Binder design against a killer toxin Kp4 domain-containing protein

The target was a killer toxin Kp4 domain-containing protein from the fungal group leotiomyceta, possibly just one domain of it. Its site combined a helical face, carrying D49, Y52, Q55, Y56, Y59 and D62, with a loop running from A80 to G90.

Target sequence: MLFHTIAGFAVVSLASASAIFPRAACGEGAQKICYGVSGGQSQDLDPEDVQYVAQYLRYLNDQNSGKDKFWTMPKAIDCAEWSLPVPNAGTVLALAKHINNRELSSILYEDLATAIDGGKNAPDKGKNELLGCGKNGGQMGVTANTSNPLYNTAEYKSSGAKPNGIIIKLVKAPAS

Starting binder, a 63-residue minibinder: QVYFGFSSSESERLLRRLARQLGGIDEEEVDRALEKSRDNPELQNRFLRRLFRKAIRAYAARR

Backbone model:
Amino acid sequence: MLFHTIAGFAVVSLASASAIFPRAACGEGAQKICYGVSGGQSQDLDPEDVQYVAQYLRYLNDQNSGKDKFWTMPKAIDCAEWSLPVPNAGTVLALAKHINNRELSSILYEDLATAIDGGKNAPDKGKNELLGCGKNGGQMGVTANTSNPLYNTAEYKSSGAKPNGIIIKLVKAPAS
Amino acid sequence: QVYFGFSSSESERLLRRLARQLGGIDEEEVDRALEKSRDNPELQNRFLRRLFRKAIRAYAARR
């Protein structure tokens, strides 16, 4: 078996890597974009409001249980942007979008928050995440921490959901 | 009126629940804010928004 002898890590790894990165059927991928820097237009956000979005998403994660800890985006006929359930975010409107609208994607609110601030004890203090886009706002694909047991429950696995395929966007909130 | 995407009564109930659960604000702060703003919906909205943000920030600091 050629597959089992010498090229094993290359062949098996490539198949596994393909399963991790969904096709960008909605025209946008997981790449981080700071608006007005690497694409789009600057949003004039208050960075404290950006930090608050992450704080609230973690609060929301902790106040829910089981499947309610997940932001779930069903298969869709379009590539619409959905408002995340973050009230009172000041200058910021937090949005989620499918990378591939033909897939069911479900990701923990904790992992959405981490795409903003890098995690509570991040050594980079969110510089490599959306907090690092400063007042510009930005977007990136959300990385799920799949070592979290909640991604490996019978309920999650039977749902057909993928722990990938969501873009989070931070844009200017409409005037109130 | 709608505050934070909730009715004013929903916002008050949520804020009191946050006060009891998080400890970063207390229900007396909520009472004072509502009393000071009872005749001014715009001011009430501002006070409730500020207290809500304070409660969430306090939660994040303790988490």

All structures and binding effects were predicted by computer, and none was measured. Each round edited the best binder so far, called the working design, and was compared with it.

Round 1. L18→R replaced a leucine in the binder's helix 1 that rested against target Y59. The edit was predicted to be neutral and was not kept. Arginine only grazed Y59, and binder R53 stopped packing on target N88, so neither contact seemed essential.

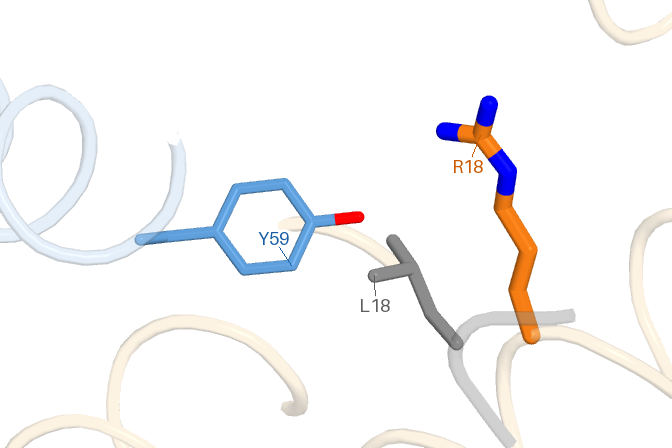
L18→R beside target Y59, with the old side chain in gray, the new one in orange and target residues in blue. Here and below, any dashes link polar atoms that lie close in one sampled model; the text goes by what most predictions agree on, which may be fewer bonds.

Round 2. R53→M and R57→A both lay in helix 3. R53 had formed a salt bridge with target D49, packed on Y52 and N88, and hydrogen-bonded to the N88 backbone; R57 had only brushed E48 and Q55. Predicted affinity was far lower, and the pair was dropped. M53 lay against target E48 and Y52 but could make neither polar interaction. That loss was the likelier cause, even though binder R49 took over the salt bridge.

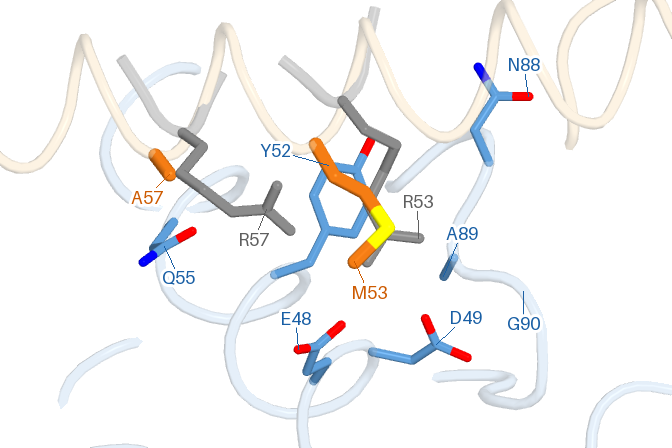
R53→M and R57→A near target E48, D49, Y52, Q55 and N88.

Round 3. R49→Y and R53→H replaced two helix 3 arginines. Both had packed on and hydrogen-bonded to target N88, and R53 had also engaged D49 and Y52. The modelled interaction got much stronger, and this became the working design. In a shifted pose, Y49 hydrogen-bonded to target D49 and packed on it and G90. H53 lay against D49 and Y52 while keeping the bond to the N88 backbone. Rigid rings with hydrogen-bond donors may have suited this junction of helix and loop better than flexible arginines, though neither edit could take the credit alone.

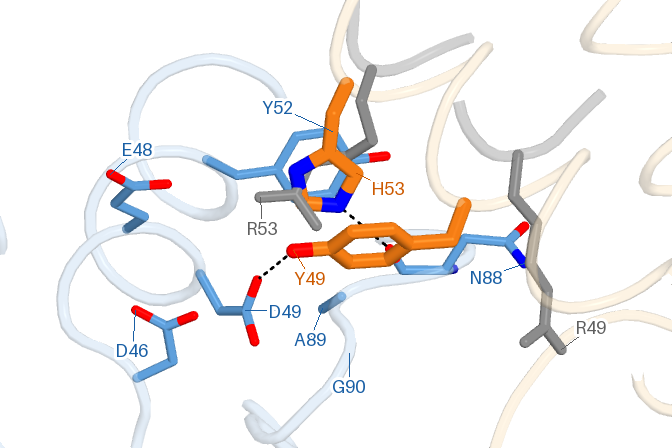
R49→Y and R53→H among target D49, Y52, N88 and G90.

Round 4. Y49→M removed the binder tyrosine that contacted target D49 and G90. The variant was a far poorer predicted binder and was discarded. Methionine touched only N88, and the pose moved, separating binder F6 from target P85, binder Q21 from target Y59 and binder F52 from target Y52. The tyrosine had probably helped to position the whole binder.

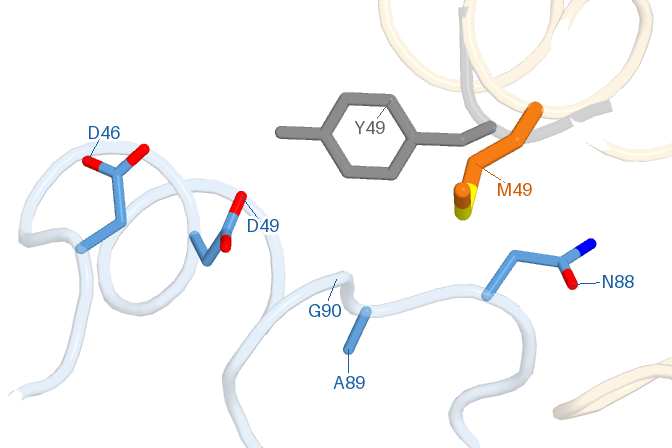
Y49→M near target D49, N88 and G90.

Round 5. F6→Y changed a binder loop residue lying on target P85 and P87, while H53→M removed the histidine that met D49, Y52 and the N88 backbone. The pair was predicted to be highly damaging and was rejected. Y6 kept both prolines and added a hydrogen bond to the P85 backbone, but M53 retained only Y52. As in round 2, suspicion fell on the lost bond from position 53 to N88.

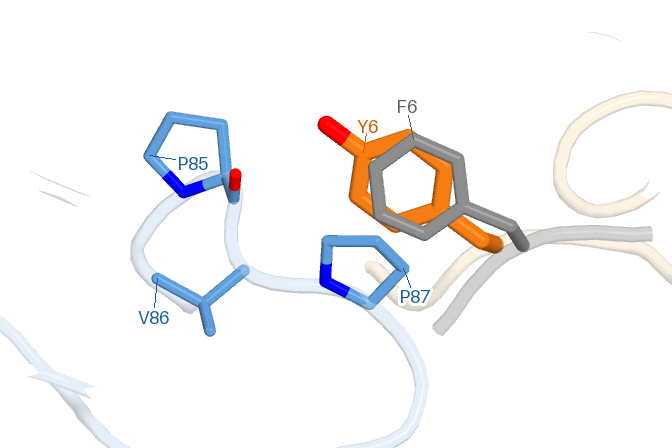
F6→Y beside target P85, V86 and P87.

Round 6. V2→A shortened a residue in the binder's N-terminal loop that barely reached target E81 and S83. Predicted affinity was about the same, so valine stayed. A2 packed on W82 and made backbone-to-backbone hydrogen bonds with E81 and S83, bonds that require no particular side chain.

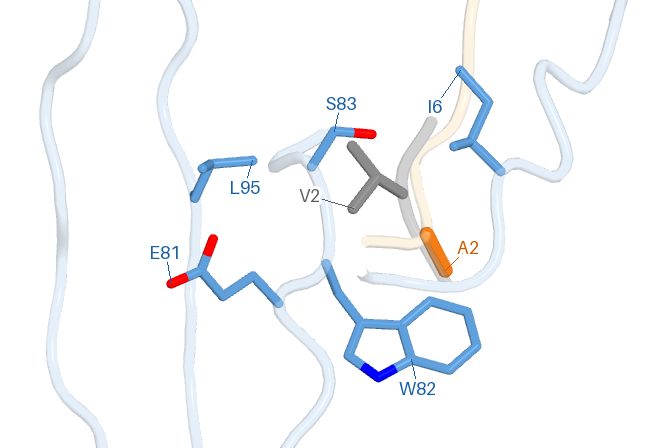
V2→A near target E81, W82 and S83.

Round 7. Y3→G and F4→R removed two aromatic rings from the same loop. Both had skimmed target S83, and Y3 also L93. The edits were predicted to be tolerated but were not retained. The new residues were just as loosely engaged, suggesting that the rings had contributed little.

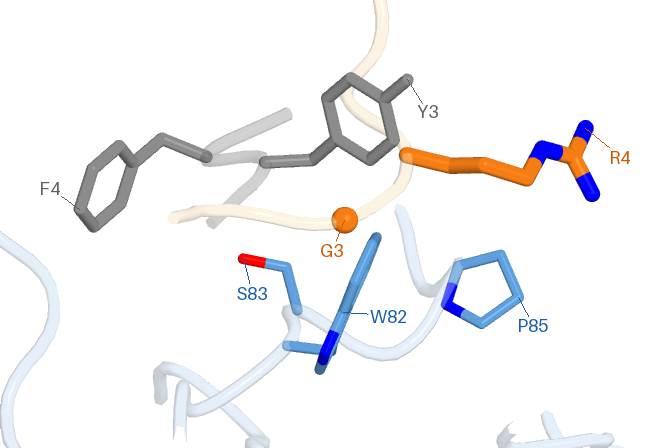
Y3→G and F4→R near target W82, S83 and P85, with the old binder laid onto the new pose.

Round 8. Q1→F and R17→W put aromatic residues at the N-terminus and in helix 1. Q1 had grazed target A80 and E81, and R17 target Y59. The modelled interaction got much weaker, and both edits were dropped. F1 found no stable partner, while W17 packed on target Y59 and Q63. Binder F6, Q21 and R57 lost their links to target P85, Y59 and E48, respectively. The bulky tryptophan may have disturbed the fit, but it was not tested alone.

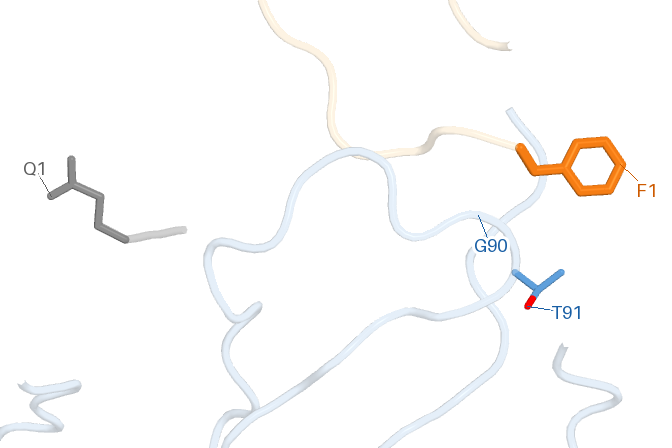
Q1→F with target G90 and T91, the old binder laid onto the new pose.

Round 9. V2→R altered the loop residue near target E81 and S83, and F52→M replaced a helix 3 ring lying against target Y52, P87 and N88. The predicted effect was neutral, leaving the working design unchanged. R2 packed on W82 and paired its backbone with S83. M52 lost P87 but held Y52 and N88, and binder L14 gained target Y56. A flexible hydrophobic side chain could apparently stand in for the ring.

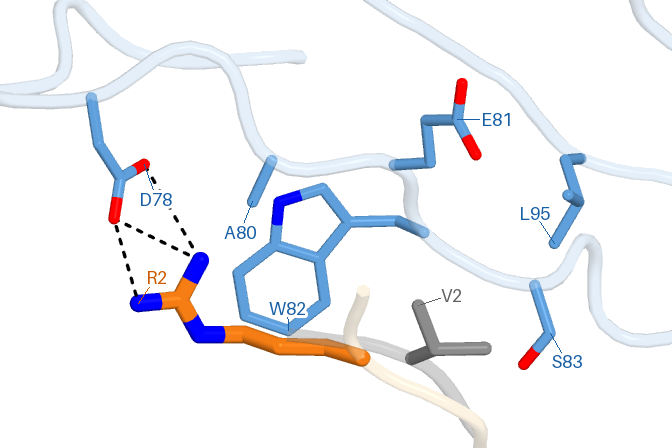
V2→R near target E81, W82 and S83.

Round 10. S11→E lengthened a helix 1 residue that had scarcely reached target N88. The edit was predicted to be beneficial and was carried forward. Glutamate hydrogen-bonded to N88, probably because its longer side chain spanned a gap that serine could not.

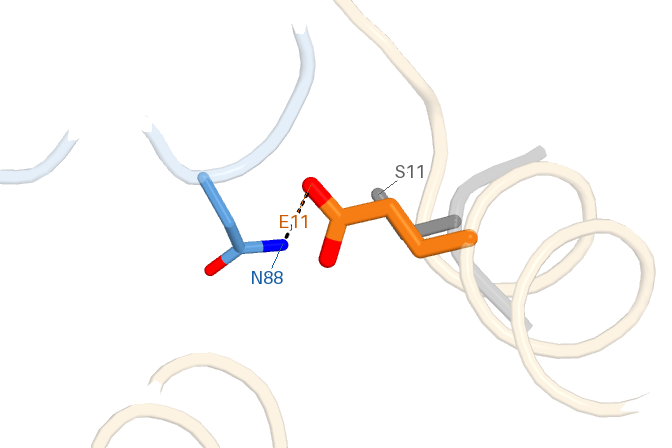
S11→E beside target N88.

Round 11. F6→Y returned, now with R17→E. F6 had rested on target P85 and P87, and R17 had brushed target Y59. Predicted affinity hardly moved, and neither edit was kept. Y6 covered the same prolines, and E17 made no lasting contact. Tolerance of tyrosine here strengthened the case against H53→M in round 5.

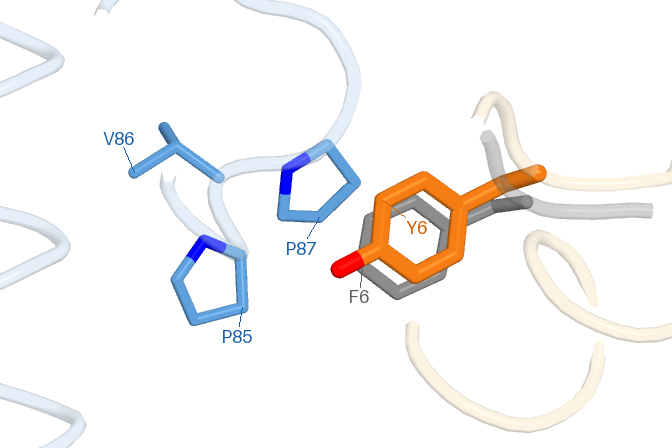
F6→Y against target P85, V86 and P87.

Round 12. N45→D placed a negative charge in helix 3, where asparagine had lightly touched target N88. This was predicted to be neutral, and asparagine stayed. Aspartate touched N88 just as lightly, so the charge probably had little to act on.

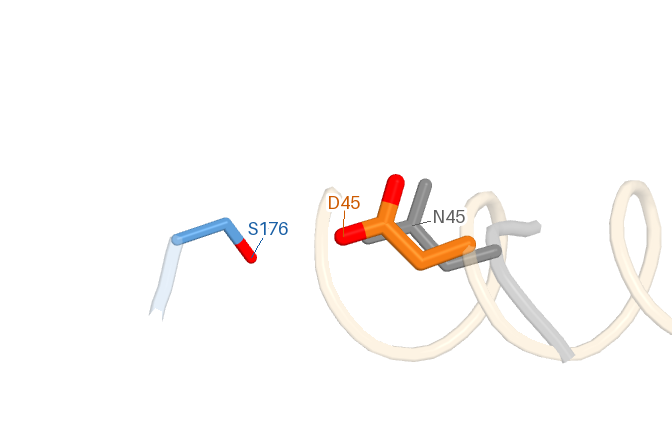
N45→D with target S176.

Round 13. L18→A trimmed the leucine on target Y59, and R50→P replaced a helix 3 residue with no stable target contact. Predicted affinity fell sharply, and the pair was discarded. Neither new residue engaged the target. The pose shifted, and binder V2 lost the hold it had by then gained on target E81, W82 and S83. Since round 1 had loosened the L18 contact harmlessly, helix distortion by proline was a plausible cause, although alanine might also have left a cavity.

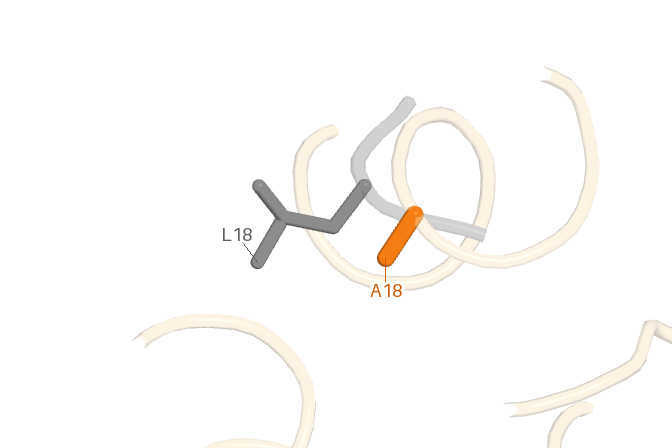
L18→A, with the old binder laid onto the new pose and no target residue close enough to draw.

Round 14. V2→I and Y49→L were tried together. V2 had contacted target E81, W82 and S83, and Y49 target D49 and G90. The result was a poorer predicted binder and was not kept. I2 held the E81 backbone and packed on A80, while L49 lay on N88 and G90 without bonding to D49. Given round 4 and the earlier tolerance at position 2, losing tyrosine was the likelier cost.

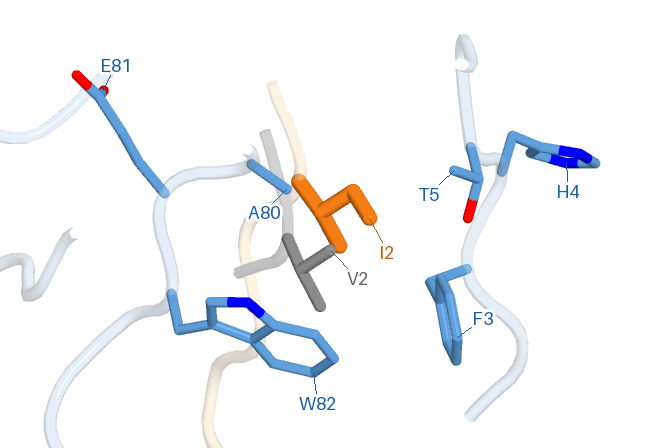
V2→I near target A80, E81 and W82.

Round 15. F52→R and I56→V changed the hydrophobic middle of helix 3. F52 had packed on target Y52, P87 and N88, and I56 on target Y52, Q55, Y56 and Y59. The pair was predicted to be strongly deleterious and was rejected. R52 exchanged its packing for a hydrogen bond to the N88 backbone, V56 no longer reached Y59, and binder V2 came off the target loop. Burying a charge and shrinking its neighbor could both have contributed.

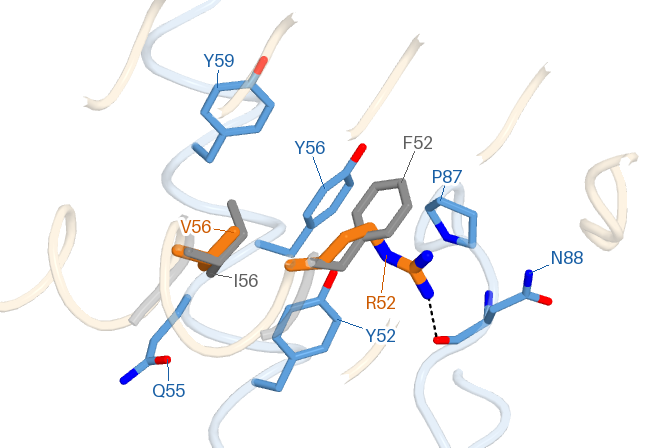
F52→R and I56→V among target Y52, Q55, Y56, Y59, P87 and N88.

Round 16. I56→N swapped the isoleucine nestled among target Y52, Q55, Y56 and Y59 for a polar residue of similar size. The modelled interaction became far weaker, so isoleucine stayed. No reliable pose emerged, leaving the new contacts unknown. An amide probably paid the cost of shedding water without replacing the hydrophobic packing.

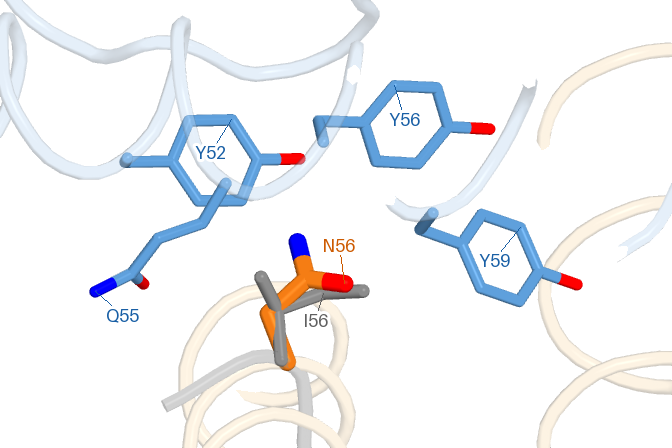
I56→N with target Y52, Q55, Y56 and Y59.

Round 17. V2→E changed the residue lying along target E81 to S83. Y59→P removed a helix 3 tyrosine that had packed on the target's own Y59 and D62 and hydrogen-bonded to D62. Predicted affinity was much lower, and both edits were dropped. The binder could not be placed with confidence. Proline would have removed those contacts and strained the helix, though repulsion between binder E2 and target E81 could not be excluded.

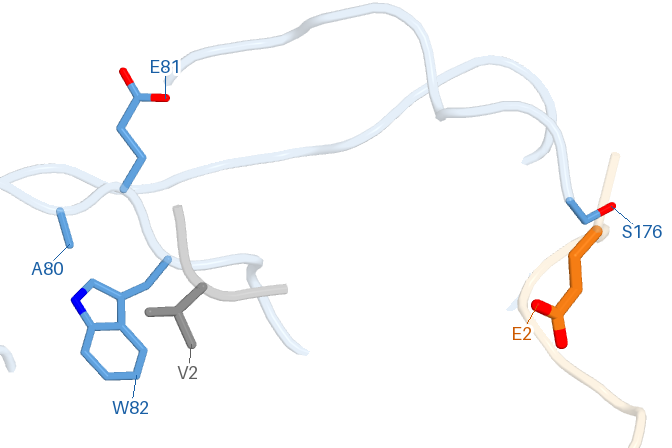
V2→E near target A80, E81 and W82, with the variant laid onto the earlier design's pose.

Round 18. Y49→D put an acid in place of the binder tyrosine bonded to target D49 and packed on G90. The edit was predicted to be deleterious and was not retained. The aspartate engaged N88 instead, and the binder's N-terminal contacts rearranged. Like methionine and leucine, it failed to bond to target D49, probably the shared shortcoming.

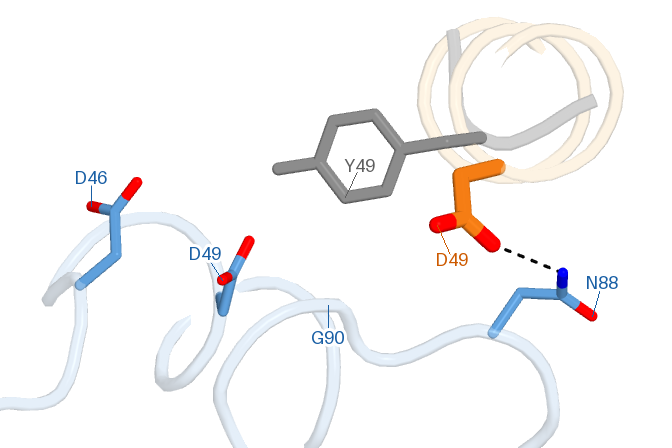
Y49→D near target D49, N88 and G90.

Round 19. F4→R altered a loop residue that now packed on target P85 and made a backbone hydrogen bond to S83. L48→F enlarged a helix 3 residue that barely met N88. Together they were predicted to be advantageous and entered the working design. R4 kept the S83 bond but lost P85, and F48 still only grazed N88, so their own contacts did not explain the gain. The benefit may have been indirect: binder E11 now packed on target N88, binder N45 hydrogen-bonded to it, and binder L14 reached P87.

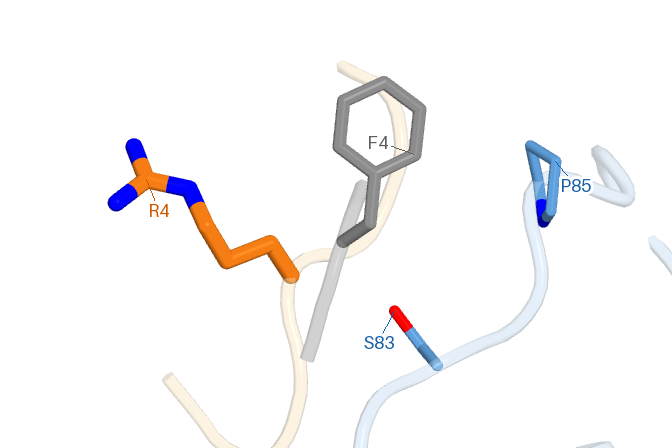
F4→R beside target S83 and P85.

The best design overall came from round 19 and carried F4→R, S11→E, L48→F, R49→Y and R53→H. It was a far better predicted binder than the start, and its interface was modelled with confidence.

Final binder: QVYRGFSSSEEERLLRRLARQLGGIDEEEVDRALEKSRDNPELQNRFFYRLFHKAIRAYAARR

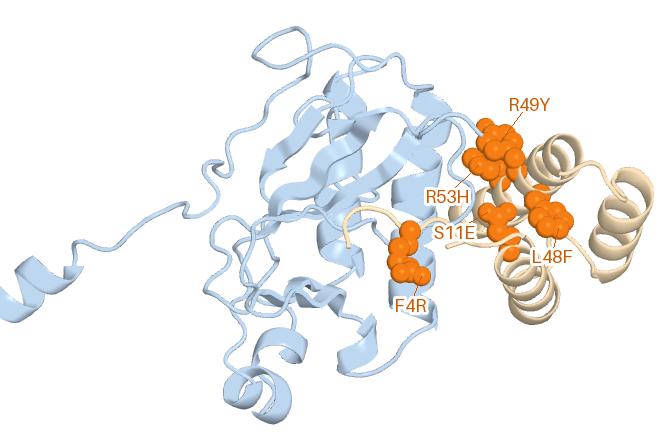
The whole final complex, with the target in pale blue, the binder in pale orange and the side chains that differ from the start as orange spheres.

For this target, the predictions favored a hydrophobic center on the binder's helix 3: isoleucine at 56 among the target's tyrosines, and phenylalanine, or possibly methionine, at 52 against target Y52 and N88. Beside it they favored hydrogen-bonding side chains, with tyrosine at 49 for target D49, histidine at 53 for the N88 backbone and, from helix 1, glutamate at 11 for N88. An aromatic ring at binder position 6 suited target P85 and P87, and tyrosine at 59 suited target Y59 and D62.

The modelled interface was more forgiving at binder positions 2 to 4, which bound largely through their backbone. The predictions argued against replacing binder Y49 or making position 56 polar. Less certainly, because these edits came in pairs, they also disfavored methionine at 53, arginine at 52, tryptophan at 17 and proline within helix 3.